The target is tRNA pseudouridine(55) synthase from a Euryarchaeota archaeon, possibly a single domain of it.

Target sequence: MVHRKKVNEVKQSRSEKTYTIRFRGDGIDDQEKAEEAILSLSGQIIDQETPRRVSHRRASKTRRRKVTSIDKVSFDGEEIEVTLRCEAGTYVKELVHSDEGRTTPSVQSVLDADCEVIWLDVLEIHDD

Starting nanobody, numbered sequentially along the chain: EVQLVESGGGLVQAGGSLRLSCVASGITLSTFFNAWYRQPPGNERDWVATILRGKPYYADSVKGRFTVSRDNAKNTLYLQMNSLEPEDTATYYCWDGRNGIWGQGTLVTVSS

All structures and outcomes described here come from computation, and none has been measured in the laboratory.

## Candidate 1: F33Q

With F33Q in CDR1, predicted binding is stronger. The original phenylalanine lies against target S98, G101 and S109, whereas glutamine only grazes these residues and nearby T103 and Q108. Binder L52 also eases away from target E100. The looser contacts do not themselves explain the gain, but this patch is rich in hydroxyl and amide groups and may accommodate a flexible polar side chain more readily than a hydrophobic ring. This candidate becomes the template, the design on which further changes are made.

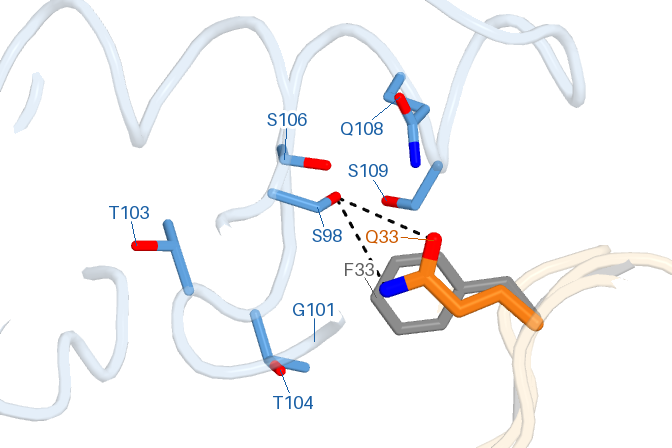
F33Q is shown near target S98, G101, Q108 and S109, with the old side chain in gray, the new one in orange and target residues in blue. These views use one predicted model apiece and draw its polar contacts as dashes; the discussion ignores those that don't recur across predictions.

## Candidate 2: F32W, R53M, Y57V

Combining F32W in CDR1 with R53M and Y57V in CDR2 has a strongly negative predicted effect. In the template, F32 rests on target Q108, D112, A113 and D114, R53 forms a salt bridge with target D114, and Y57 lies against target E100. The candidate cannot be placed reliably on the target, so its contacts are unknown. Methionine cannot form a salt bridge, but the loss cannot be assigned to any one change. The template is retained.

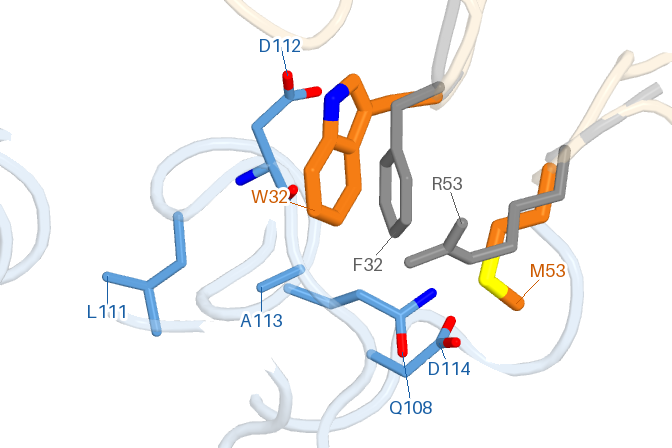
F32W and R53M are overlaid on the template's pose beside target Q108, D112, A113 and D114.

## Candidate 3: L52F, R53I, Y57R

The CDR2 changes L52F, R53I and Y57R give a candidate that is expected to be a much weaker binder. L52 has only glancing contact with target E100 and Q108, while R53 pairs with target D114 and Y57 covers target E100. Arginine at 57 could in principle complement that glutamate, but isoleucine at 53 gives up an existing charge pair. No dependable binding mode emerges to show what either does, and the changes are dropped.

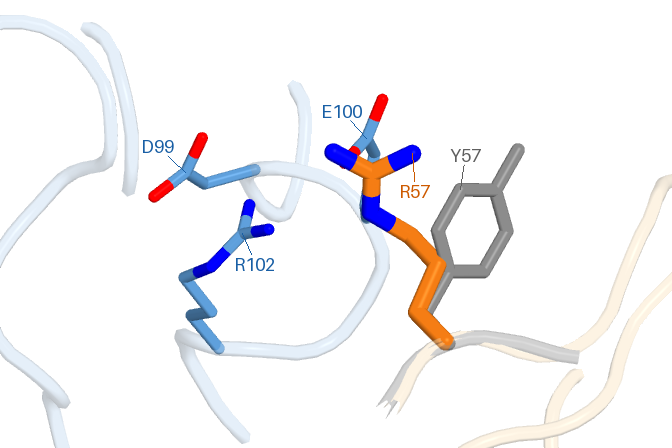
Y57R is superimposed on the template's pose near target D99, E100 and R102.

## Candidate 4: F32V

Computed binding goes down sharply with F32V alone. Phenylalanine spans target Q108, D112, A113 and D114, but valine reaches only D112. Binder L52 settles back against target E100, evidently without compensating. The result suggests that hydrophobic character is not sufficient at 32, and that the side chain needs enough reach to cover the end of the target's helix and the adjoining loop. F32 stays.

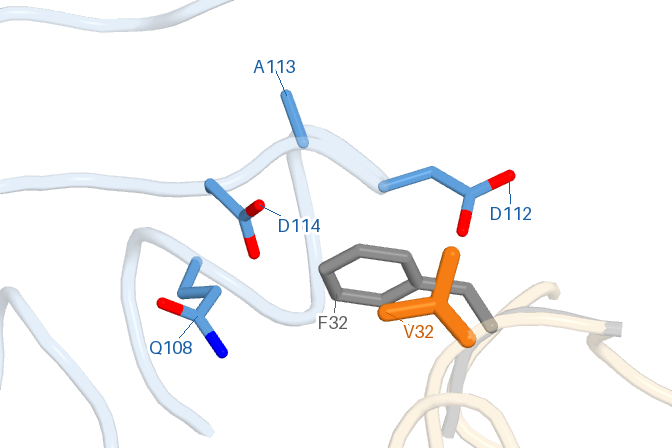
F32V is shown with target Q108, D112, A113 and D114.

## Candidate 5: G97L

When G97L is introduced in CDR3, the modelled interface deteriorates severely. The glycine just brushes target S109, and the leucine variant has no trustworthy placement. There may be too little room for a side chain beside the target's helix, or the loop may need a backbone conformation that glycine adopts most easily. The template keeps G97.

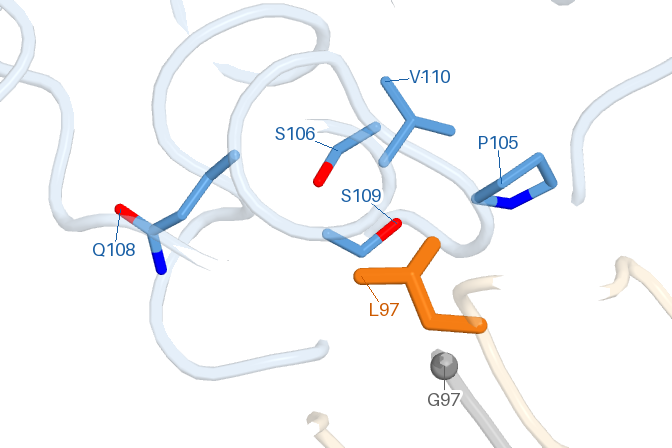
G97L is laid onto the template's pose near target P105, Q108, S109 and V110.

## Candidate 6: W95Y

For W95Y, at the base of CDR3, predicted binding is far weaker. The tryptophan lies across target T104, P105 and S109, and a broad aromatic face is a natural partner for a proline ring. With tyrosine, the arrangement of the complex becomes uncertain. Since aromaticity is preserved, the size and shape of the indole probably matter, and W95 is kept.

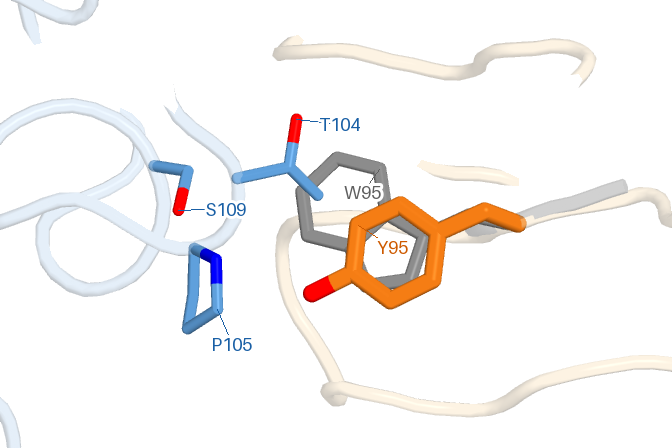
W95Y is overlaid on the template's pose against target T104, P105 and S109.

## Candidate 7: Y57L

The single CDR2 change Y57L has a large negative predicted effect. Tyrosine lies against target E100, where its flat ring can cover the glutamate's methylene groups while presenting a polar tip. Leucine offers neither a ring nor a polar group, which may account for the loss, although the variant is too poorly positioned to confirm this. The template is unchanged.

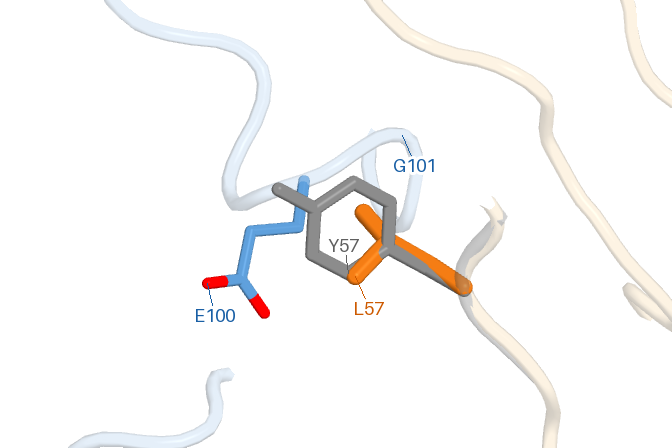
Y57L is superimposed on the template's pose next to target E100 and G101.

## Candidate 8: F32W

With F32W on its own, the nanobody is expected to be a far weaker binder. The fit of phenylalanine over target Q108 and D112 to D114 gives way to a complex with no well-defined geometry. Together with F32V, this suggests a site selective for size and shape, since both a smaller and a larger side chain fare badly. F32W alone could also account for the outcome of candidate 2. It is not carried forward.

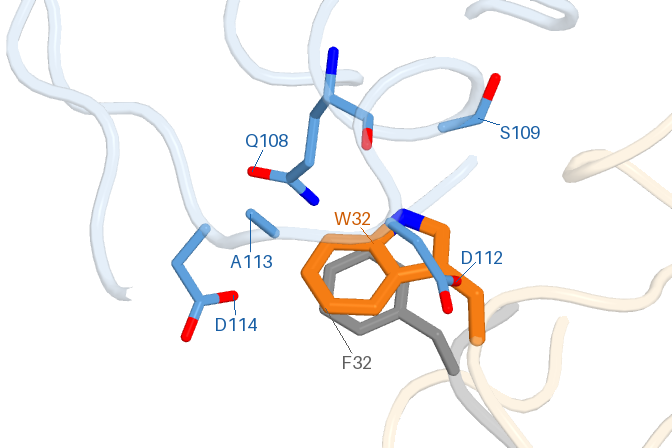
F32W is laid onto the template's pose among target Q108, S109, D112, A113 and D114.

## Candidate 9: S30K, F32M, R53Y

S30K and F32M in CDR1, together with R53Y in CDR2, make computed binding go down steeply. All three positions face the same acidic loop: S30 hydrogen-bonds to target D112, F32 covers the surface from target Q108 to D114, and R53 pairs with D114. Lysine might seem suited to an aspartate, but it is much longer than serine, and tyrosine removes the positive charge at 53. No reliable complex is obtained, and the contributions cannot be separated. The template stands.

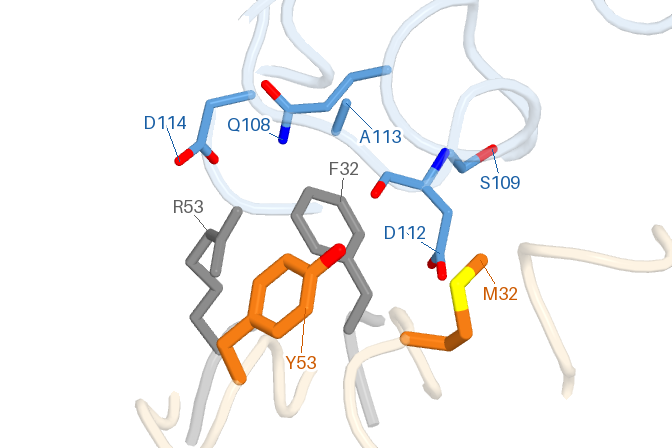
F32M and R53Y are overlaid on the template's pose near target Q108, D112, A113 and D114.

## Candidate 10: F32Y, L52M, G97R

Predicted binding is much weaker with F32Y, L52M and G97R, one change in each CDR. Tyrosine adds a hydroxyl to the ring that covers target Q108 and D112 to D114, and methionine replaces a leucine that only skims target E100 and Q108. Arginine adds bulk near target S109, where leucine was already unfavorable. Crowding at 32 or 97 is plausible, but the binding mode is too uncertain to tell. None of these changes is kept.

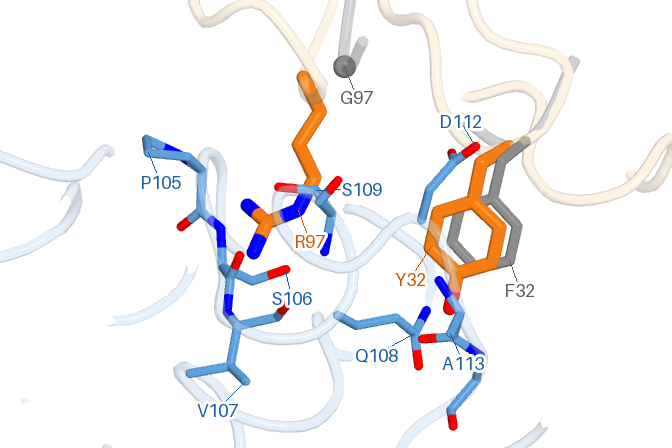
F32Y and G97R are superimposed on the template's pose along target P105 to S109 and D112 to D114.

## Candidate 11: Q33E, R53K, G100N

With Q33E in CDR1, R53K in CDR2 and G100N in CDR3, the modelled interface improves. Where Q33 made only light contacts, E33 forms a hydrogen bond with target S98. K53 preserves the packing and salt bridge that arginine made with target D114. Binder G100 had no persistent contact, whereas N100 hydrogen-bonds to target Q44 and rests on target P105. Framework W102 also comes to lie against target T104.

The added polar contacts and the retained charge pair offer a reasonable explanation, although no single change can be credited. All three are carried into the new template.

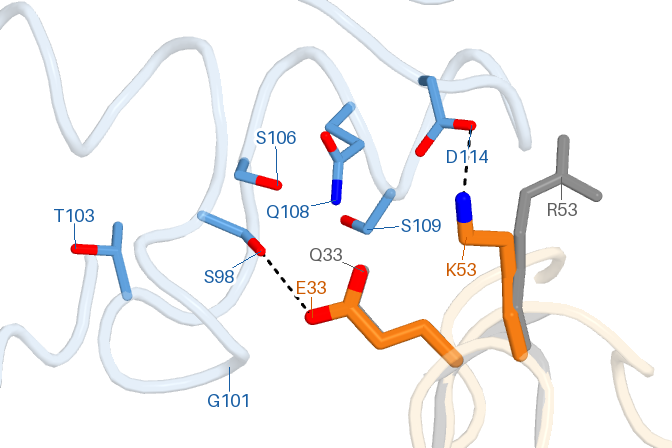
Q33E and R53K are shown with target S98, G101, Q108, S109 and D114.

## Candidate 12: S30Y, E33W, N100V

The predicted effect of S30Y, E33W and N100V is strongly negative. Each replaces a hydrogen-bonding residue: S30 bonds to target D112, E33 to target S98 and N100 to target Q44. The replacements are bulkier or less polar, and the candidate finds no convincing position on the target. This agrees with a preference for compact polar groups at these sites, without showing which matters most. The template is retained.

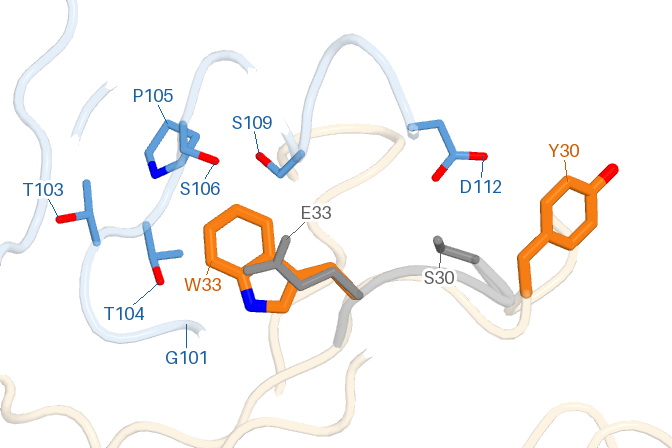
E33W and S30Y are laid onto the template's pose near target G101, T103, S106, S109 and D112.

## Candidate 13: F32M, L52Q, G97Y

A nanobody carrying F32M, L52Q and G97Y is expected to be a much weaker binder. It loses the ring that covers target Q108 and D112 to D114, and gains a large one where glycine sat close to target S109 and V110. The replaced L52 only grazes target S98, E100 and Q108. New contacts cannot be read with confidence, but the result echoes the sensitivity of 32 and 97 to single changes. The candidate is set aside.

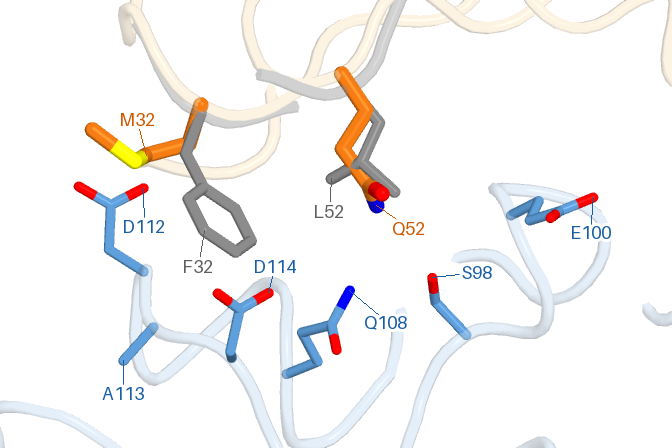
F32M and L52Q are overlaid on the template's pose beside target S98, E100, Q108 and D112 to D114.

## Candidate 14: F32P, K53R, Y57N

Computed binding goes down with F32P, K53R and Y57N. Proline, like valine before it, keeps contact only with target D112. R53 maintains the salt bridge to target D114 but packs less closely, and N57 exchanges packing on target E100 for a hydrogen bond to its backbone. Binder D60 gains a hydrogen bond to target S60, while S30 loses its bond to target D112 and W47 its packing on target G101.

The new polar contacts apparently do not make up for the lost ones. The contacts do not explain why the decline is milder than with F32V. The template is unchanged.

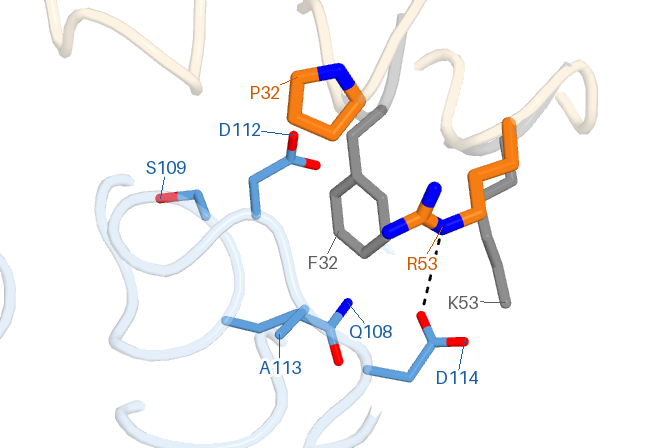
F32P and K53R are shown with target Q108, S109, D112, A113 and D114.

## Candidate 15: R98Y

With R98Y in CDR3, the modelled interface deteriorates greatly. Binder R98 lies against target D112 and forms a salt bridge with it. Tyrosine is also large but is uncharged, and the variant has no reliable docking geometry. The charge pair with this aspartate is therefore likely to be important, and R98 remains.

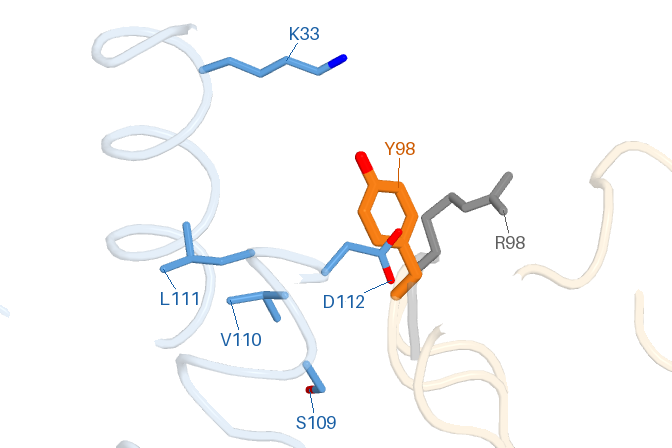
R98Y is superimposed on the template's pose near target K33, S109, V110, L111 and D112.

## Candidate 16: E33T, L52S, W95H

For E33T, L52S and W95H together, predicted binding is far weaker. T33 loses the hydrogen bond to target S98 and makes no lasting contact, while S52 only brushes target Q108. H95 still meets target T104 but no longer covers P105 or S109. Binder F32 also loses its packing on target Q108, and W102 on target T104. The shorter side chains appear to leave the interface underfilled, in keeping with W95Y, though their effects are not isolated. The changes are discarded.

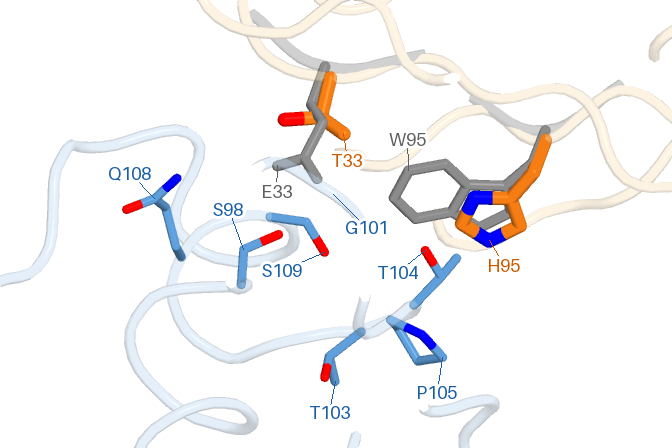
E33T and W95H are shown with target S98, G101, T104, P105, Q108 and S109.

## Final design and target preferences

The best design is candidate 11, which differs from the start by F33E, R53K and G100N. Its interface is modelled with confidence, and it is expected to be a much stronger binder than the starting nanobody.

Final sequence: EVQLVESGGGLVQAGGSLRLSCVASGITLSTFENAWYRQPPGNERDWVATILKGKPYYADSVKGRFTVSRDNAKNTLYLQMNSLEPEDTATYYCWDGRNNIWGQGTLVTVSS

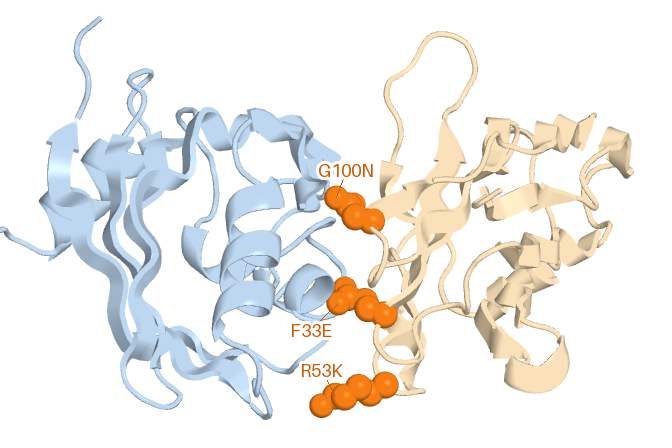
The whole final complex is shown with the target in pale blue, the binder in pale orange and the side chains that differ from the start as orange spheres.

The predictions favor specific aromatic side chains: F32 over target Q108 and D112 to D114, W95 over target T104, P105 and S109, and Y57 against target E100. At the acidic loop they favor R98 and S30 facing target D112, with lysine or arginine at 53 facing target D114. Polar residues suit 33 and 100, where glutamate reaches target S98 and asparagine reaches target Q44. Position 97 is best left as glycine, and no change at 52 was isolated.

The framework also carries much of the modelled interface, though neither it nor the bond from CDR2 T50 to the backbone of target G101 was varied. Binder Y37 and W102 meet target T104, E44 and R45 form salt bridges with target R64 and D47 respectively, and W47 lies against target E49, G101 and R102. Binder K63 sits near the like charge of target R52, an untested possible liability.

The predictions argue against resizing the rings at 32 and 95, replacing Y57 with an aliphatic residue, adding bulk at 97 or removing the positive charge at 98. Less directly, they also disfavor an uncharged residue at 53 and bulky or hydrophobic groups at 30, 33 and 100.